The target is an addiction module antitoxin from Nostoc. The binding site combines strand residues with nearby loops and the N-terminal segment, presenting hydrophobic side chains among charged ones. The binder is a 123-residue nanobody, numbered sequentially rather than by an antibody scheme. All structures and binding effects here are computed, not measured.

Target sequence: MSEQPFIQVEAAPTFNRNLRTLAKKYRSIRSDIQPVIEQLERGDLPGDRISGISYEIFKLRVRNSNIQKGKSGGYRLIYYLKTAKGIILLTIYTKSEQGDITADELTSIIADYEQHAAREDEDVKNNSSTELL

Starting nanobody: QVQLVESGGGLVQAGGSLRLSCAASGAISGFIFVTWFRQAPGKEREFVAAVLLSDGETTYLPSVKGRFTISRDNAKNTVYLQMSSLKPEDTAVYYCGGPRYSEDNPNKARVYWGQGTQVTVSS

Co-folded model of the target and the binder:
């Protein structure tokens, strides 16, 4: 099987906002999530599907290297399989910062991402090619 | 364990047609989407076409749109790539695959790929 996947990983506005906030408290967050991004780019789909919502959404627990061994507080990373070629990082949080995310909240995050993406697509549409999976 | 087997490749003259098949050993409906990729010697692997199994929506590489058609037959557990108006630039090994939900744990997905089928387009 191929060792060079072509899946594009993009971050939703909510993900970027939450990442910046968590980075103030957990300085290693970006290095902690980098292996997950590499997994996704290879076409691996770690984590578990969230049931009860129509989108193909997965929830993944990620070790938080800034907390003591045995303490709770690992990250929860949620991603959306938007197309055969594209994965969207929807949000990231810890239980100490946020309770369980709801289906309504996920739907709102996707809607915000879709509106933002539609504006970017208008800009790109004037200027050529789409990389498709 | 699901296996995918590509077939239908071969040697064809420019302007000709081929139909590639991607046969699954399990239910094809368990796939989220099925993708065809191709790889020519010395080049990176290139996306060709995909079909989303929930609604049948298709996506194509721009250079093959209008010439290639991806389709599925759920009863035969097979995805097809109909290639027409073939050009020497289409010469490559063609692979099919994609993520599939596990029957044992339907919240988990695993990615499956076939071994590929050679397509050679002569001028």
């Amino acid at each position: 099987m191929s060792e060079q996947p072509f899946i594009q990983v993009e971050a939703a506005p909510t993900f970027n906002r939450n990442l910046r906030t968590l980075a103030k408290k957990y300085r290693s967050i970006r290095s902690d999530i980098q292996p997950v991004i590499e997994q996704l780019e290879r076409g691996d789909l770690p984590g578990d599907r969230i049931s009860g919502i129509s989108y193909e959404i997965f929830k993944l627990r990620v070790r938080n290297s800034n907390i003591q061994k045995g303490k709770s507080g690992g990250y929860r990373l949620i991603y959306y399989l938007k197309t055969a070629k594209g994965i969207i990082l929807l949000t990231i949080y810890t239980k100490s910062e946020q309770g369980d995310i709801t289906a309504d909240e996920l739907t709102s995050i996707i809607a915000d991402y879709e509106q933002h993406a539609a504006r970017e697509d208008e800009d790109v549409k004037n200027n050529s090619s789409t990389e498709l999976l | 364990q699901v296996q995918l087997v590509e077939s239908g490749g071969g040697l064809v003259q420019a302007g000709g047609s081929l139909r590639l098949s991607c046969a699954a050993s399990g239910a094809i409906s368990g796939f989220i989407f099925v993708t065809w990729f191709r790889q020519a010697p010395g080049k990176e692997r290139e996306f060709v076409a995909a079909v989303l199994l929930s609604d049948g929506e298709t996506t194509y590489l721009p250079s093959v749109k209008g010439r290639f058609t991806i389709s599925r037959d759920n009863a035969k557990n097979t995805v097809y790539l109909q290639m027409s108006s073939l050009k020497p630039e289409d010469t490559a090994v063609y692979y099919c695959g994609g993520p599939r939900y596990s029957e044992d744990n339907p919240n988990k997905a695993r990615v499956y790929w076939g071994q590929g089928t050679q397509v050679t387009v002569s001028s």

Each mutant is compared with the parent sequence, meaning the best design up to that point.

Following Y101M in CDR3, the nanobody is predicted to bind less tightly. Tyr101 hydrogen-bonds to target Arg49 and Glu56 and lies against both, as well as Phe58. Methionine only touches Arg49, so the loss of hydrogen bonding may contribute.

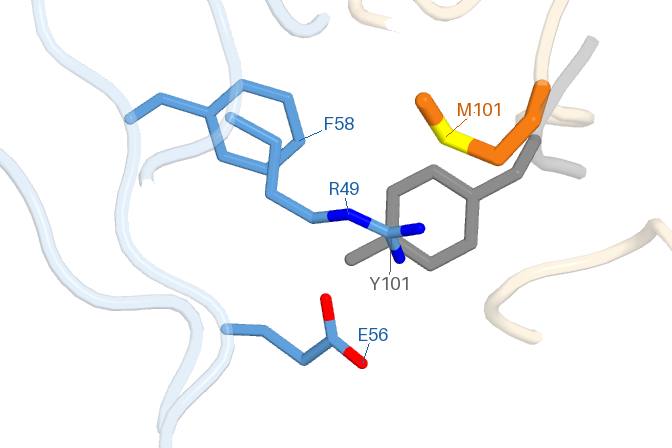
Y101M beside target Arg49, Glu56 and Phe58, with the old side chain gray, the new one orange and target residues blue. Only one of the repeated predictions is pictured each time, with dashes for its possible hydrogen bonds; the text counts only contacts that most of the models share.

Following Y101T and K108R in CDR3, the modelled complex is far less stable. The mutations replace the same tyrosine and a lysine that forms a salt bridge with target Asp48. The mutant cannot be placed reliably on the target, and the effects of the two mutations cannot be separated.

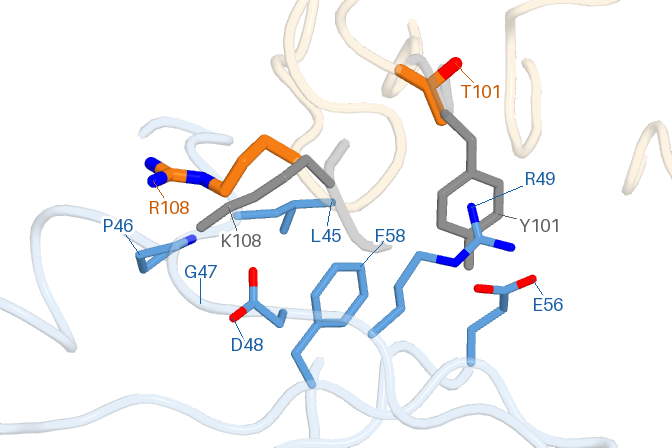
Y101T and K108R with target residues including Asp48, Arg49, Glu56 and Phe58.

Predicted binding after V111N in CDR3 is greatly improved. Val111 only grazes target Gly43, whereas asparagine hydrogen-bonds to its backbone. An amide probably suits this polar stretch of loop backbone better than a hydrocarbon does. V111N enters the parent sequence.

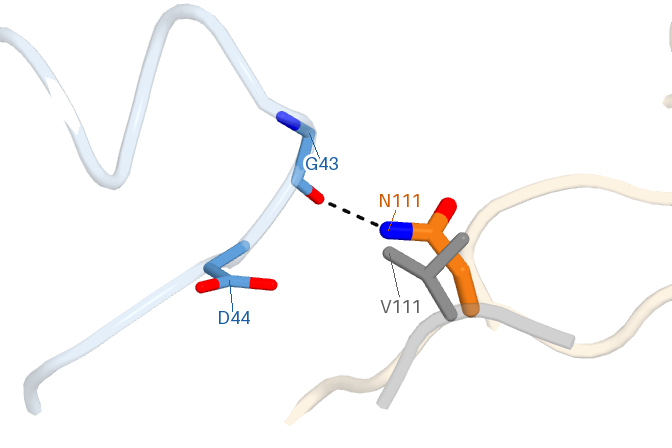
V111N near target Gly43 and Asp44.

For L52R in CDR2, binding is expected to rise. Leu52 has no persistent contact with the target, while arginine forms a hydrogen bond to the backbone of target Lys82. Its length and terminal donor groups plausibly provide an anchor that leucine cannot. The mutation is carried forward.

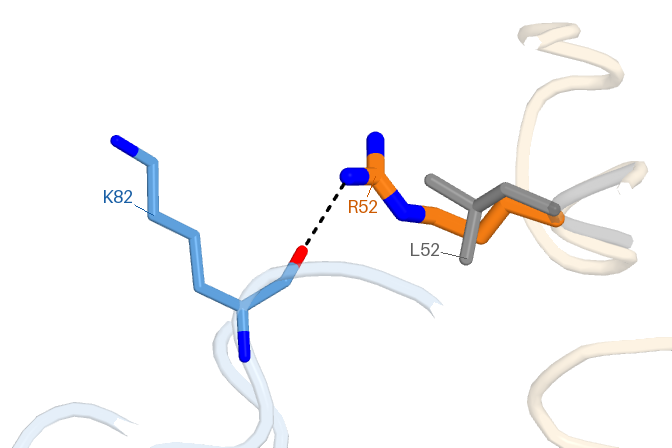
L52R and target Lys82.

Following N107F and A109V in CDR3, the nanobody is predicted to bind more tightly, and both mutations are kept. Phe107 preserves the main-chain hydrogen bond to target Arg49 and adds packing against Asp48 and Arg49. Val109 meets target Leu45 and Phe58, as alanine does, but offers more hydrophobic surface. Elsewhere in the binder, Pro99 trades target Leu81 for Leu45, Lys108 exchanges a hydrogen bond to the Gly47 backbone for packing against Asp48, and Trp113 gains contact with Gln4. This mutant alone does not show which mutation is responsible.

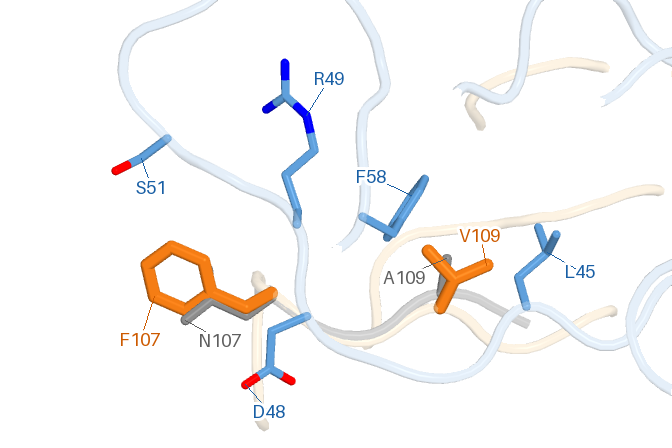
N107F and A109V among target Leu45, Asp48, Arg49, Ser51 and Phe58.

Following F107G, the computed complex is about equally stable, and Phe107 stays in the parent sequence. Glycine gives up the packing against target Asp48 and Arg49 but retains the main-chain hydrogen bond, which needs no side chain. The ring therefore appears dispensable, indirectly suggesting that Val109 supplies much of the preceding gain.

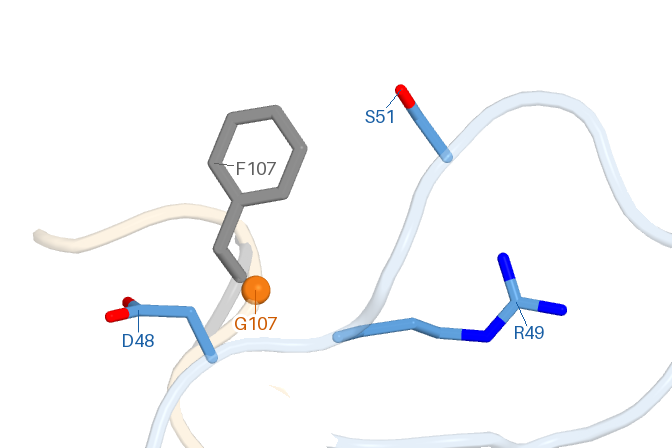
F107G alongside target Asp48, Arg49 and Ser51.

Modelled binding after R52Q is sharply reduced. The hydrogen bond to the backbone of target Lys82 disappears, the nanobody shifts, and its framework Phe37 loses contact with target Pro5. Glutamine can donate hydrogen bonds but finds no lasting partner here, perhaps because it is too short.

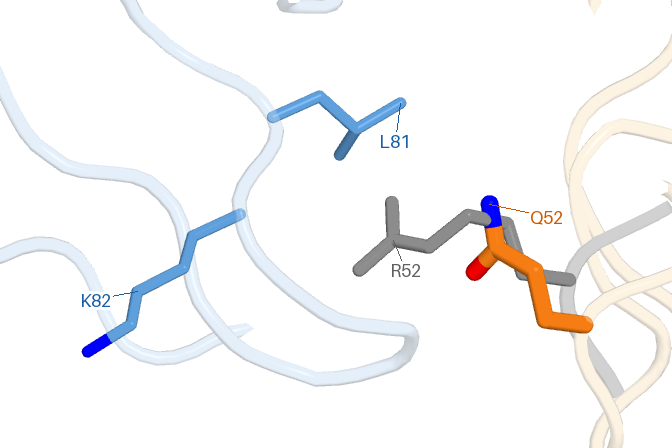
R52Q near target Leu81 and Lys82.

For I32T in CDR1 with P99S in CDR3, binding is expected to fall steeply. In the parent sequence, Ile32 rests against target Glu56 and Leu81, and Pro99 against Leu45. Both replacements are small and polar and may weaken this packing, but the mutant has no dependable binding geometry from which to judge.

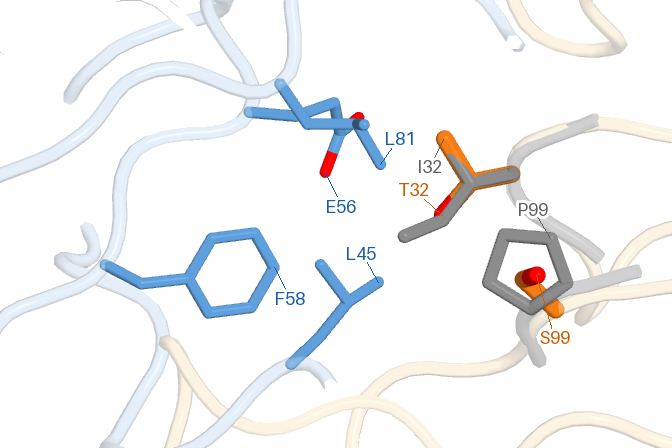
I32T and P99S, overlaid on the parent's pose, with target Leu45, Glu56, Phe58 and Leu81.

Following P99S alone, the nanobody is predicted to bind far less tightly. Its placement is again uncertain, so this mutation suffices for a large loss, while the effect of I32T remains unknown. Proline may matter both for its nonpolar contact with target Leu45 and for restraining the backbone at the base of CDR3.

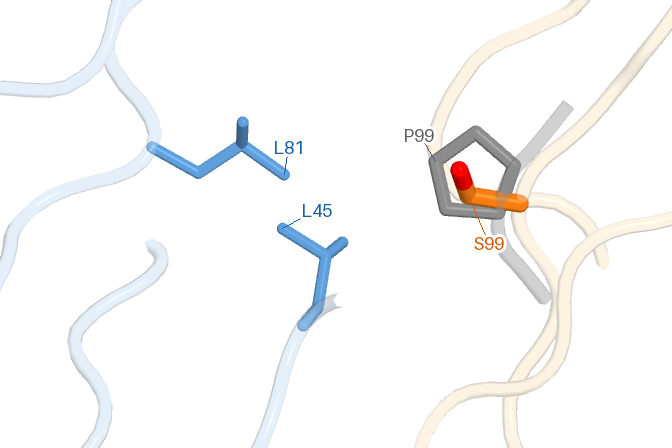
P99S with target Leu45 and Leu81.

Following P99E, the modelled complex is much less stable. Glutamate still touches target Leu45, and binder Lys108 gains a hydrogen bond to the backbone of target Gly47, so the contacts do not explain the result. A charge beside leucine or the loss of proline's rigidity could be responsible.

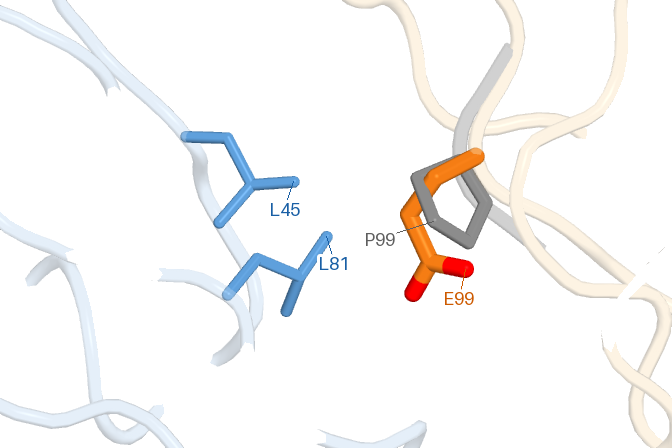
P99E beside target Leu45 and Leu81.

Computed binding after F33R in CDR1 and V109I in CDR3 is greatly reduced. In the parent sequence, Phe33 covers target Leu81, Thr83 and Ala84, and Val109 sits against Leu45 and Phe58. Arginine would bring charge to a largely nonpolar patch, and isoleucine might crowd its neighbours. No reliable arrangement emerges for the mutant, and neither mutation can be singled out.

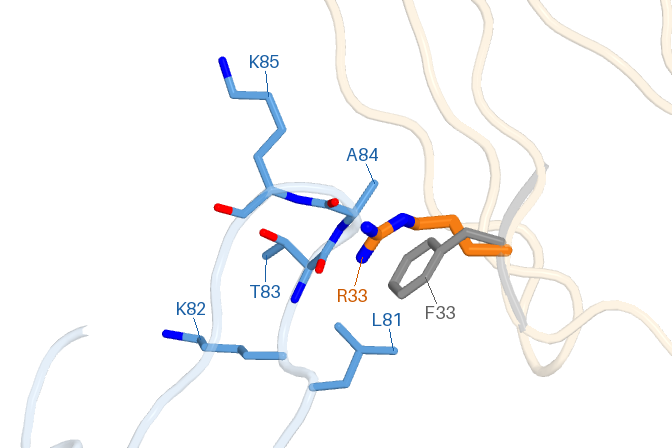
F33R, overlaid on the parent's pose, with target Leu81 through Lys85.

For P99Y, binding is expected to fall. Tyrosine maintains the contact with target Leu45 and also reaches Gly43, touching it and hydrogen-bonding to its backbone. These additions may explain why the penalty is milder than with serine or glutamate. That all three lose ground suggests that proline's shape or backbone restraint matters beyond its contacts.

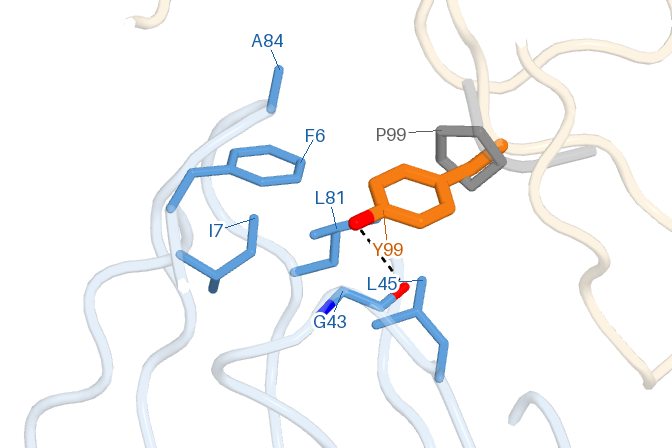
P99Y among target residues including Gly43, Leu45 and Leu81.

Following R52L, a return to the starting residue, the nanobody is predicted to bind much less tightly. Leucine loses the hydrogen bond to the backbone of target Lys82. Binder Phe33, Phe37 and Trp113 also lose packing against target Thr83, Pro5 and Gln4, respectively. New contacts from binder Thr35 and Phe37 to target Phe6, and from binder Glu44 to target Gln4, evidently do not compensate, supporting an anchoring role for Arg52.

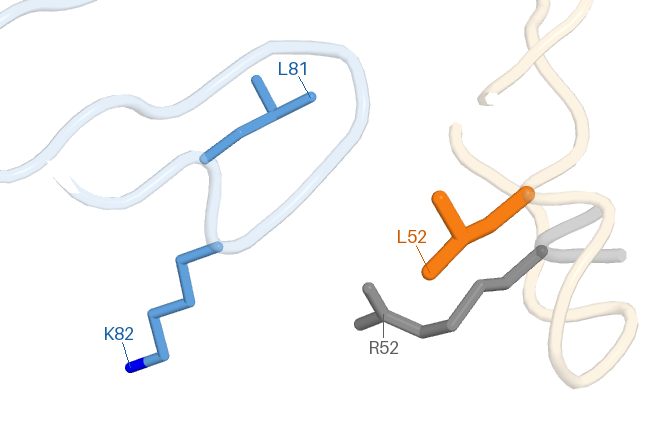
R52L next to target Leu81 and Lys82.

Following Y101S, the computed complex is about as stable as before, and the parent sequence is unchanged. Serine keeps a hydrogen bond to target Arg49 but lacks tyrosine's packing and its bond to Glu56. Binder Ile32 takes up packing against Arg49 as Phe107 loses it, Lys108 swaps packing against target Asp48 for a bond to the Gly47 backbone, and Asn111 gains a bond to target Gln4. The contrast with methionine suggests that hydrogen bonding to Arg49 matters more than bulk, although the two mutants have different parents. A hydroxyl is no guarantee, given the result for threonine with K108R.

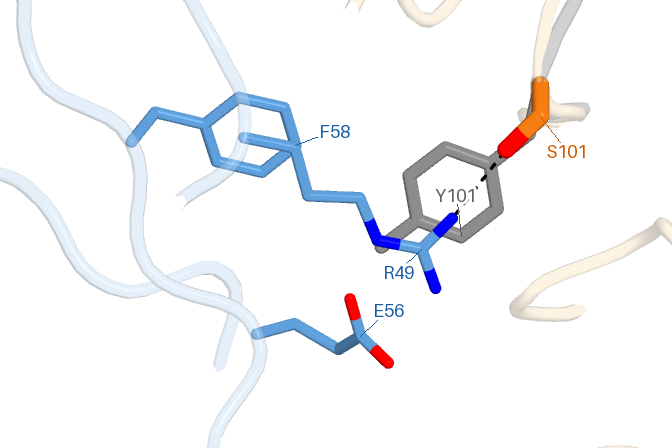
Y101S with target Arg49, Glu56 and Phe58.

Predicted binding after F33T and F107Y is strongly reduced. Thr33 retains contact with target Ala84 but no longer reaches Leu81 or Thr83. Tyr107 keeps the main-chain bond and packing with target Arg49, and touches Ser51 in place of Asp48. Since position 107 tolerates glycine, lost packing at position 33 is a plausible cause, but neither mutation is tested alone.

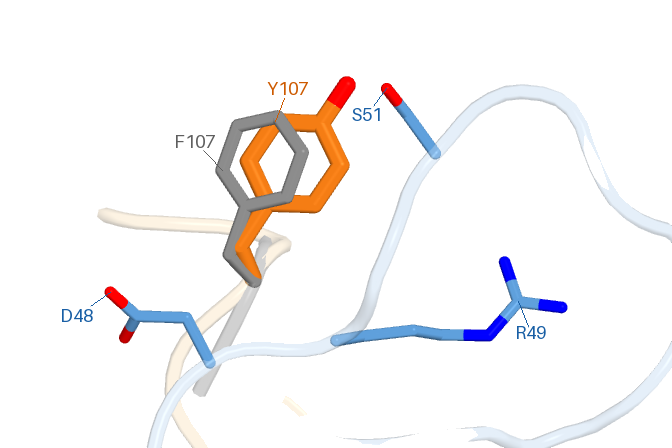
F107Y near target Asp48, Arg49 and Ser51.

The best design carries L52R, N107F, A109V and V111N. It has a confidently modelled interface and is predicted to bind far better than the starting nanobody.

Final nanobody: QVQLVESGGGLVQAGGSLRLSCAASGAISGFIFVTWFRQAPGKEREFVAAVRLSDGETTYLPSVKGRFTISRDNAKNTVYLQMSSLKPEDTAVYYCGGPRYSEDNPFKVRNYWGQGTQVTVSS

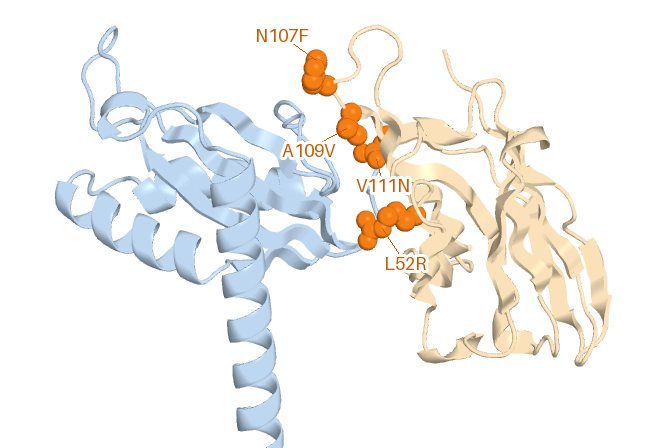
The whole final complex, with the target pale blue, the binder pale orange and side chains that differ from the start as orange spheres.

Overall, the predictions favor a binder that combines hydrophobic packing with hydrogen bonds to the target's backbone. The best-supported gains come from a long donor, Arg52, reaching target Lys82 and a compact amide, Asn111, meeting target Gly43. The packing comes from Pro99 against target Leu45, Val109 against Leu45 and Phe58, and Ile32 and the aromatic Phe33 around Leu81, while framework Phe37, Arg45 and Trp113 meet the target's N-terminal segment. Binder Lys108 pairs with target Asp48. Near target Arg49, side-chain size appears less important than a hydrogen bond from position 101 and a main-chain bond from position 107. The predictions disfavor glutamine or leucine at 52, methionine at 101 and every tested replacement of Pro99. They also caution against polar or charged residues at 33, although that evidence comes only from double mutants.